Scientist: The target is a DUF3088 family protein from Bacteroidota: MALKATIHKDRLFLLNPNFKDERLGAESQFYFCPFNAMLEGVLHYYPELKDKLDITYVDFPRPRKPIIHFLGEENQGTPVLVLPSGQEHSTQLPVQQYRENRFIHGSEGIAAYLAEKYGIALIHP

The starting binder is a nanobody, numbered sequentially along its chain: QVQLVESGGGLVQAGGSLRLSCAASGRLFRAYDFGWFRQAQGKEREFVATITAGVGETYYTNSVKGRFTISRDDATNTVYLQMNSLKPEDTAIYYCAAGESGASNSYDKPENYLYWGQGTQVTVSS

Predicted starting complex, target first:
């Protein structure tokens, strides 16, 4: 009998910087993702969030097993935030669902969620 | 925030061609994946094509493969859908969509695109 994972804190998956993208060839440059970098900046501005979130870093290549565990093979993109079980949220947030786990893909949706829940500043338009 | 404005729709006879354009405004155009979706009257919105950031990988729904070509011009912040050999069943409102690039297998899900244009009507007469 498989035990069901219960999430007690928001779980944020971020992408490690300085990755190569093999689709660009063997001589490709090192890159960082600007969307993951924006959330790193948010964590820098509001370091108290680090005590409120479970933060996990993944490398660029697939499979991204820590994400797959919660969201399946088709939802491996970063940044992604998995909400705690039973978490209420406004209907304006782009929340998706895979089995019992609810999640938000993308830096802007995640930042909006963090602002709603933890009271940090909104992204400047 | 990304604002998307489609143009190029219209009425065309079966077998004809149209080129849709999607003008994108906002920052970091080259870091976004872009998709075209369409919605025929009385039907669910369906995936048509996606082009990724970076290398520009393209994906198409089966019914348009070989007839439609998605492309992007990062210098002018514009996405295109060249539609050839149009059929009456291609009649729909066509929407441009943008999502943060994240190397996902879910390029055909509308939920993975945060920004959407207002749509442009394409009508293919027999």
């Amino acid at each position: 009998m498989a035990l069901k994972a219960t999430i007690h804190k928001d779980r944020l998956f971020l992408l490690n910087p300085n990755f190569k993208d093999e689709r660009l060839g063997a001589e490709s440059q090192f890159y960082f993702c600007p969307f993951n970098a924006m959330l790193e900046g948010v964590l820098h501005y509001y370091p108290e969030l680090k005590d409120k979130l479970d933060i996990t870093y993944v490398d660029f290549p697939r499979p991204r097993k820590p994400i797959i565990h919660f969201l399946g093979e088709e939802n491996q993109g970063t940044p992604v935030l998995v909400l705690p079980s039973g978490q209420e949220h406004s209907t304006q947030l782009p929340v998706q669902q895979y089995r019992e786990n609810r999640f938000i893909h993308g830096s802007e949706g995640i930042a909006a969620y963090l602002a709603e829940k933890y009271g940090i500043a909104l992204i400047h338009p | 925030q990304v604002q998307l404005v489609e143009s190029g729709g219209g009425l065309v006879q079966a077998g004809g061609s149209l080129r849709l354009s999607c003008a994108a405004s906002g920052r970091l155009f080259r870091a976004y994946d872009f998709g075209w979706f369409r919605q025929a009257q009385g039907k669910e919105r369906e995936f048509v094509a996606t082009i990724t950031a970076g290398v520009g990988e393209t994906y198409y729904t089966n019914s348009v493969k070989g007839r439609f070509t998605i492309s992007r011009d990062d210098a002018t912040n514009t996405v295109y859908l060249q539609m050839n050999s149009l059929k009456p069943e291609d009649t729909a409102i066509y929407y441009c969509a943008a999502g943060e690039s994240g190397a996902s297998n879910s390029y055909d899900k509308p939920e993975n695109y945060l920004y959407w244009g207002q749509g442009t009507q394409v009508t293919v007469s027999s």

Colleague: All structures and binding changes here are computed, not observed.

Scientist: How would the binder mutations E57A, E100H and S106Y change engagement with the target?

Colleague: They are predicted to weaken it greatly. In the starting design, our incumbent, CDR3's E100 lies against target F35, G106 and S107 and hydrogen-bonds to the S107 and E108 backbone. Binder S106 bonds to target E74's backbone, while E57 grazes target R23. The variant cannot be placed reliably, so no single cause stands out.

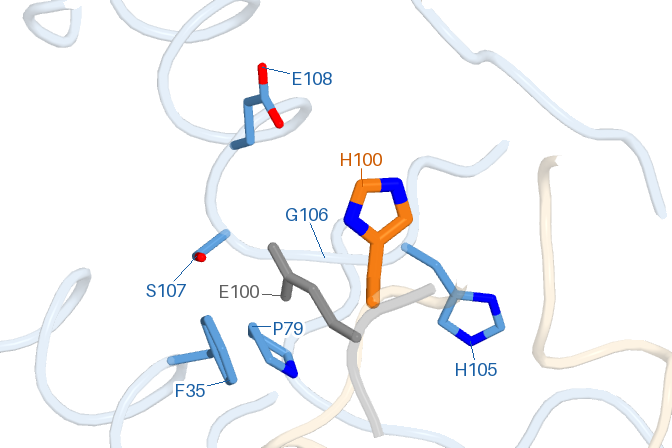
E100H near target F35, S107 and E108, with the old side chain gray, the new one orange and target residues blue. Dashes in these pictures mark polar contacts in a single prediction; a bond that most other predictions lack is treated as absent in the text.

Scientist: Is binding diminished in the A31L, E111S variant?

Colleague: Yes, by prediction. In CDR1, leucine keeps alanine's contact with target F35 and adds P34. In CDR3, serine keeps a backbone bond to target Q96 and gains a bond to N75, but no longer rests against Q96. The added contacts bring no net benefit.

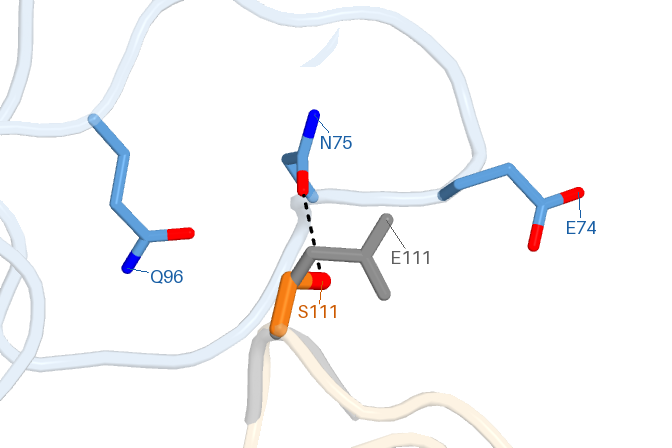
E111S with target E74, N75 and Q96, the old binder overlaid on the new pose.

Scientist: Is binding gained or reduced with E100D and N105F?

Colleague: Sharply reduced in the prediction, with no dependable pose. Aspartate may be too short for the hydrogen bonds glutamate makes, and phenylalanine cannot reproduce binder N105's bond to target R62. Either could matter.

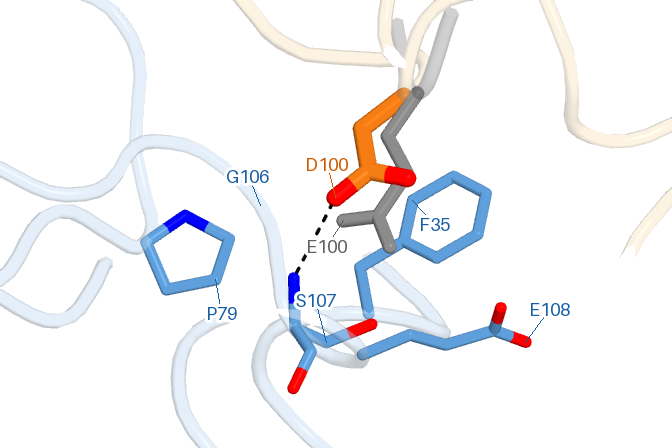
E100D near target F35, S107 and E108.

Scientist: Is the Y32F, E57G design an improvement or a regression?

Colleague: A predicted regression. CDR1's ring still meets target F35 without its hydroxyl, while glycine in CDR2 gives up a faint contact with target R23. These small differences don't clearly explain the decline.

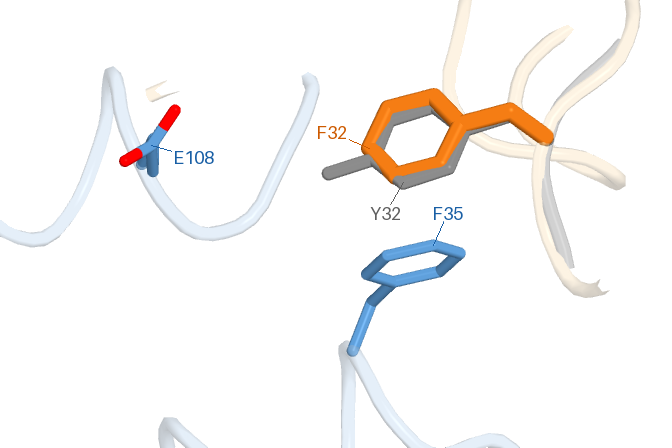
Y32F beside target F35 and E108.

Scientist: Are V55Y and E100R together neutral for binding?

Colleague: No, they are predicted to be very detrimental, and the pose becomes uncertain. Binder V55 normally rests on target R23 and L24, where tyrosine adds bulk. Arginine removes E100's like-charge pairing with target E108, but is poorly suited to accepting backbone hydrogen bonds.

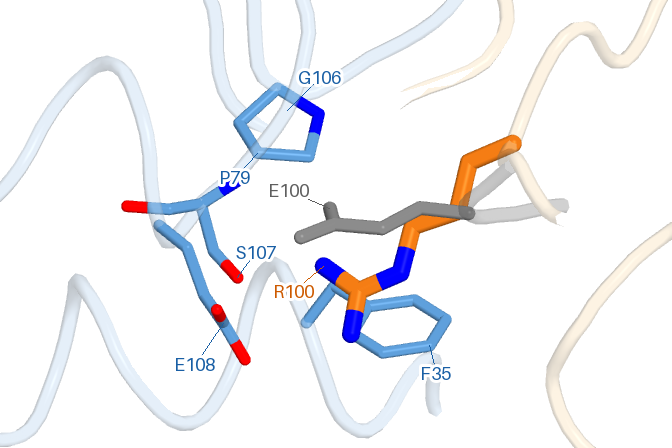
E100R near target F35, S107 and E108, overlaid on the earlier pose.

Scientist: What would L28F and G102Q do to engagement?

Colleague: Weaken it, the prediction says. CDR1's phenylalanine loses leucine's contact with target P34. CDR3's G102 lightly brushes target R64, G77 and T78, whereas glutamine only skims H105. Binder N105 gains bonds to target G77 and H105, apparently without compensating.

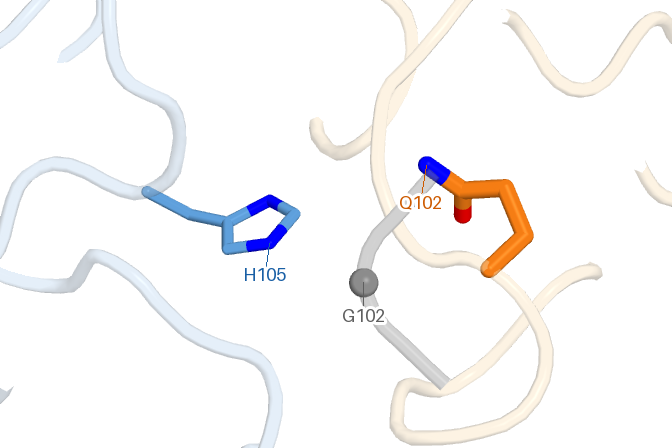
G102Q near target H105, the old binder overlaid on the new pose.

Scientist: Does binding diminish with G102L and S106N?

Colleague: Yes, predicted binding falls. Leucine finds no lasting partner, perhaps because the target patch around R64 and T78 is polar. Asparagine trades serine's bond to target E74's backbone for one to N75. New contacts from binder Q1 and S101 don't rescue the design.

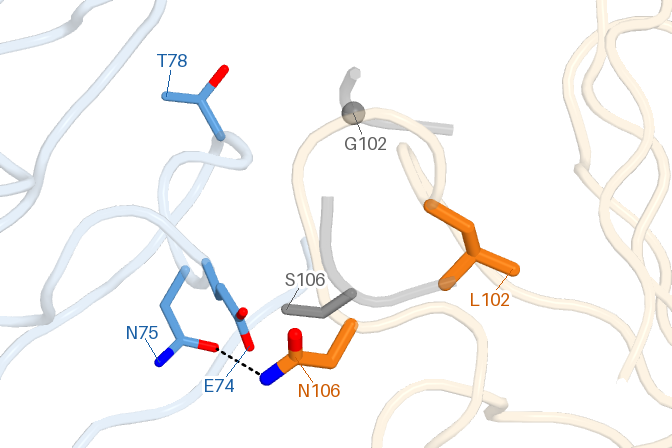
S106N and G102L near target E74, N75 and T78.

Scientist: Do S101K and S104R gain binding or reduce it?

Colleague: They reduce predicted binding severely. Lysine only grazes target F35 and T78, and arginine loses serine's slight contact with target R62. Adding positive charge to CDR3 near the target's R62 and R64 may be repulsive.

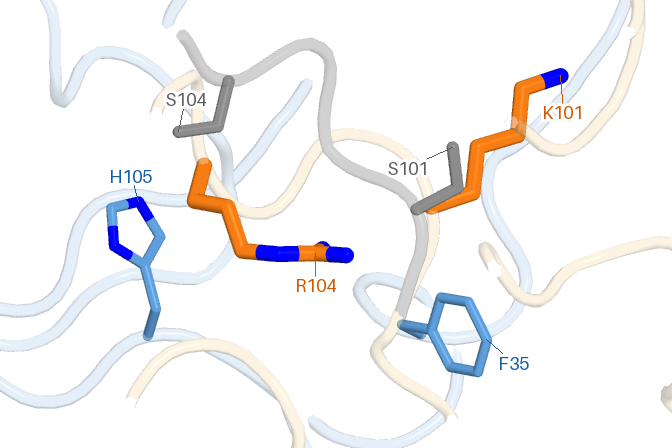
S104R and S101K with target F35 and H105, the old binder overlaid on the new pose.

Scientist: Would Y32N with E100D improve on the incumbent or regress?

Colleague: Regress a long way, by prediction, with no trustworthy pose. Asparagine removes the ring against target F35, and aspartate shortens the binder's reach toward target S107. Every design replacing E100 has lost its pose, though always with other mutations present.

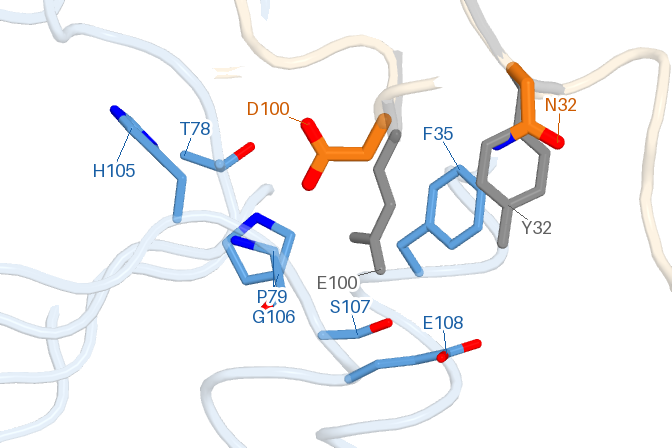
E100D and Y32N near target F35, S107 and E108, overlaid on the earlier pose.

Scientist: Is the L28W, Y115H pair a neutral change?

Colleague: Yes, about neutral in the prediction. Tryptophan retains leucine's contact with target P34, and CDR3's histidine retains tyrosine's hydrogen bond to target E108. Both roles survive, but the starting design remains the incumbent.

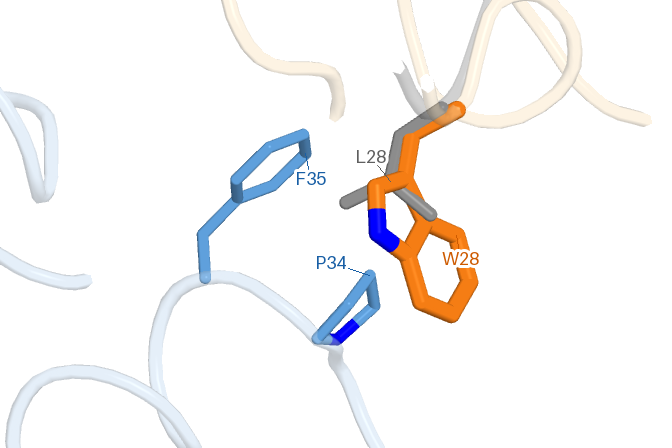
L28W beside target P34 and F35.

Scientist: How do G102R and S104E affect engagement?

Colleague: They are expected to weaken it. The pose shifts, and arginine ends up against target P34. Glutamate forms a salt bridge with target R64 and hydrogen bonds to R62, G77 and T78. That looks complementary, so the shift, or the arginine, may cost more than those bonds supply.

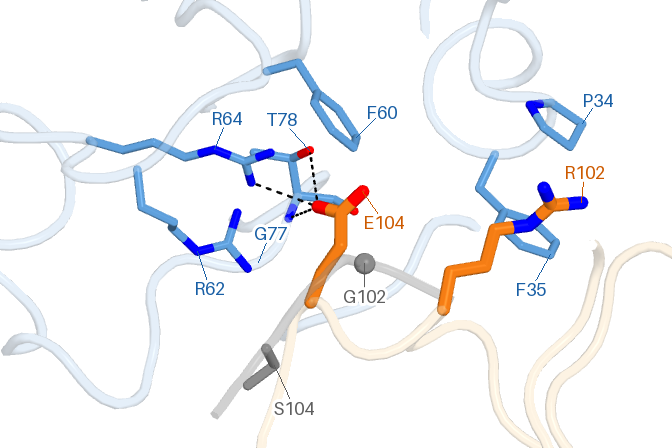
S104E and G102R with target P34, R62, R64 and T78.

Scientist: Is binding diminished by V55R and S101A?

Colleague: Yes, as modelled. Arginine keeps valine's contacts with target R23 and L24 and bonds to R23's backbone, while alanine, like serine, scarcely reaches target F35. The contacts don't explain the loss, though neighbouring positive charges might.

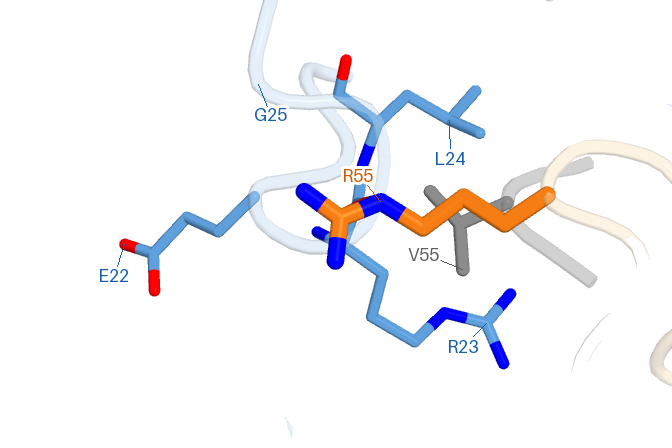
V55R beside target R23 and L24.

Scientist: Is binding gained or reduced with N105D and S106N?

Colleague: Gained, by prediction, and this design becomes the incumbent. Aspartate turns the hydrogen bond with target R62 into a salt bridge and also bonds to Q76's backbone. Asparagine keeps the bond to target E74's backbone, nestles against E74 and adds a bond to N75. S106N also appeared in a weaker design, so its value may depend on its partner.

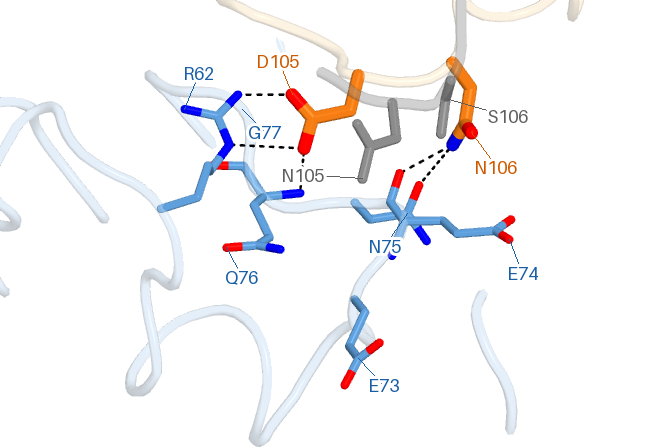
N105D and S106N with target R62, E74, N75 and Q76.

Scientist: Against that incumbent, are G54S, V55A and L114Q an improvement or a regression?

Colleague: A predicted improvement, and all three carry forward. In CDR2, serine extends glycine's light contact with target L24 to D21 and R23, while alanine keeps R23 but releases L24. In CDR3, L114 lay against target E108, whereas glutamine just brushes H105. Removing a greasy group from beside a charge may help, but the contacts don't settle it.

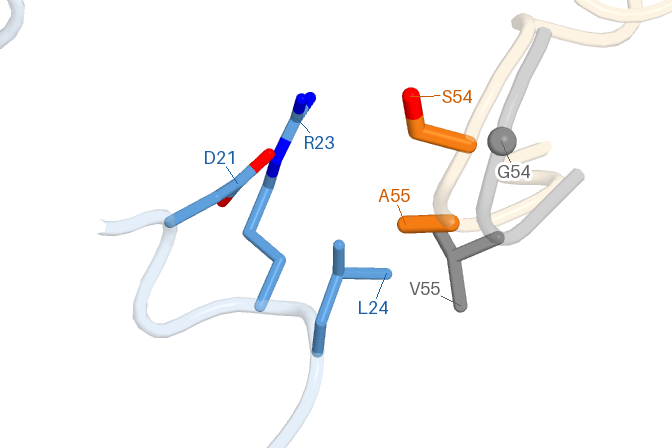
V55A and G54S beside target D21, R23 and L24.

Scientist: Are Y32L and A103P neutral for binding?

Colleague: No, they are predicted to do great harm. Leucine still contacts target F35, but proline loses A103's backbone bond to target H105. Binder G102 also loses its bond to target T78, and E100 its bond to E108. Proline lacks an amide hydrogen and restricts the backbone, so it may distort CDR3.

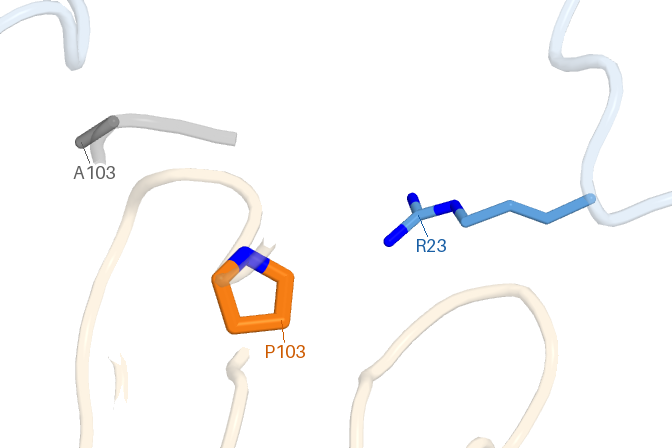
A103P near target R23, the old binder overlaid on the new pose.

Scientist: How would Y32V, S104Y and D105K change engagement?

Colleague: Predicted engagement weakens drastically. Valine hardly reaches target F35. Tyrosine leaves serine's place against target H105 for R62, E74 and Q76. Lysine loses the salt bridge to target R62, plausibly repelling it instead, and the binder's backbone bonds to target T78 and H105 disappear.

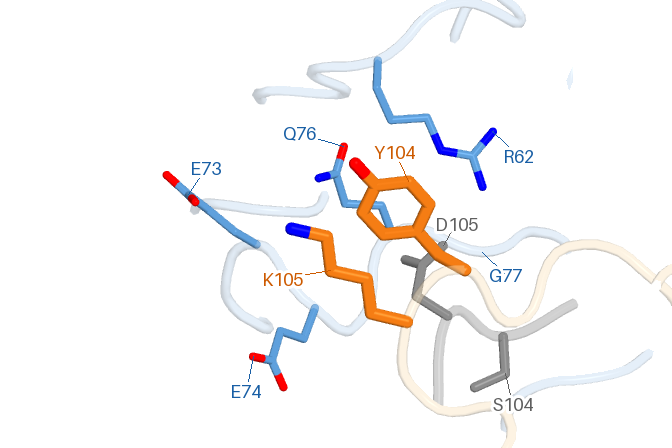
S104Y and D105K with target R62, E74 and Q76, the old binder overlaid on the new pose.

Scientist: Is binding diminished in the A103V, S104Y, N106V variant?

Colleague: Yes, greatly, in the prediction. V103 and Y104 both lie against target H105, but the backbone bond from binder position 103 is gone. V106 still touches target E74 without asparagine's bonds to E74 and N75. Nonpolar contact seems a poor substitute for hydrogen bonding here.

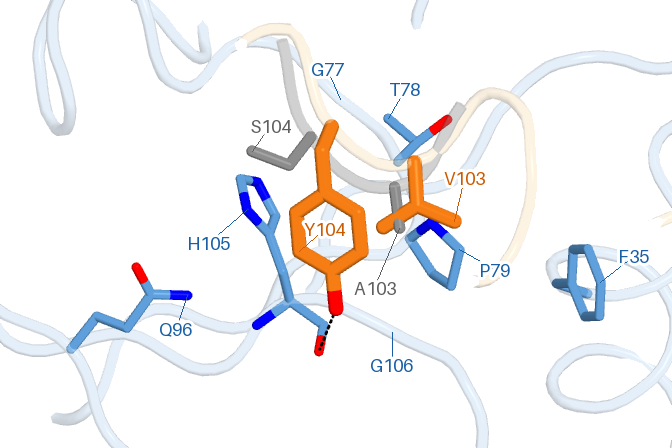
A103V and S104Y near target T78 and H105.

Scientist: Is binding gained or reduced with G99L and G102D?

Colleague: Gained, as computed, giving a new incumbent. Aspartate keeps glycine's backbone bond to target T78, bonds further to T78 and forms salt bridges with R62 and R64. Leucine grazes target H105, where glycine had no stable contact. Binder A103 gains a bond to target T78, though D105 loses its bond to Q76. Charge pairing is the likely benefit, but neither mutation appears alone.

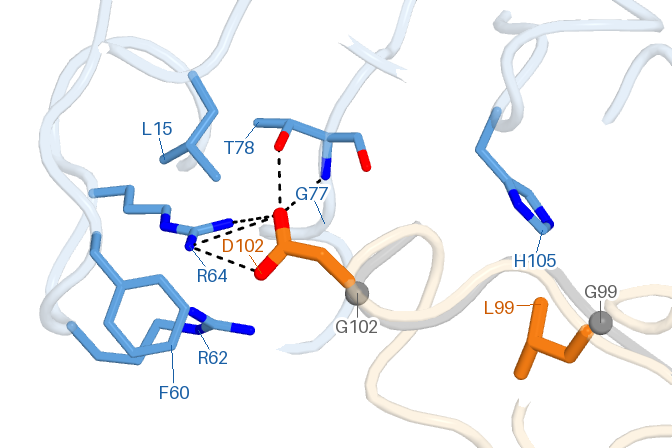
G102D and G99L with target R62, R64, T78 and H105.

Scientist: Which design is best overall?

Colleague: That one, carrying G54S, V55A, G99L, G102D, N105D, S106N and L114Q. It is predicted to bind far better than the start, with a confidently modelled interface: QVQLVESGGGLVQAGGSLRLSCAASGRLFRAYDFGWFRQAQGKEREFVATITASAGETYYTNSVKGRFTISRDDATNTVYLQMNSLKPEDTAIYYCAALESDASDNYDKPENYQYWGQGTQVTVSS

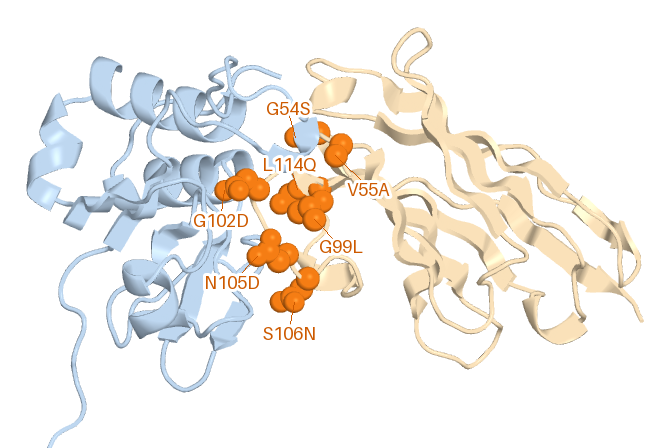
The final complex, with the target pale blue, the binder pale orange and side chains that differ from the start as orange spheres.

Scientist: What does this target want from a binder?

Colleague: The predictions favor an acidic CDR3, with D102 and D105 facing target R62 and R64, and E100 hydrogen-bonding to target S107 and E108. Placement seems to matter, since the design with E104 fell back despite its salt bridge. They also favor small residues at binder 103 and 104, leaving the backbone free to bond with target T78 and H105, and polar side chains at 106, 112 and 115 for target E74, Q96 and E108.

Elsewhere, they favor binder Y32 against target F35, a hydrophobic residue such as L28 against P34, and small residues at 54 and 55 beside target R23 and L24, with binder E57 pairing with R23. They disfavor replacing E100 or Y32, adding lysine or arginine to CDR3, and putting proline or bulk at 103 and 104. Since mutations always came in groups, each preference is an inference.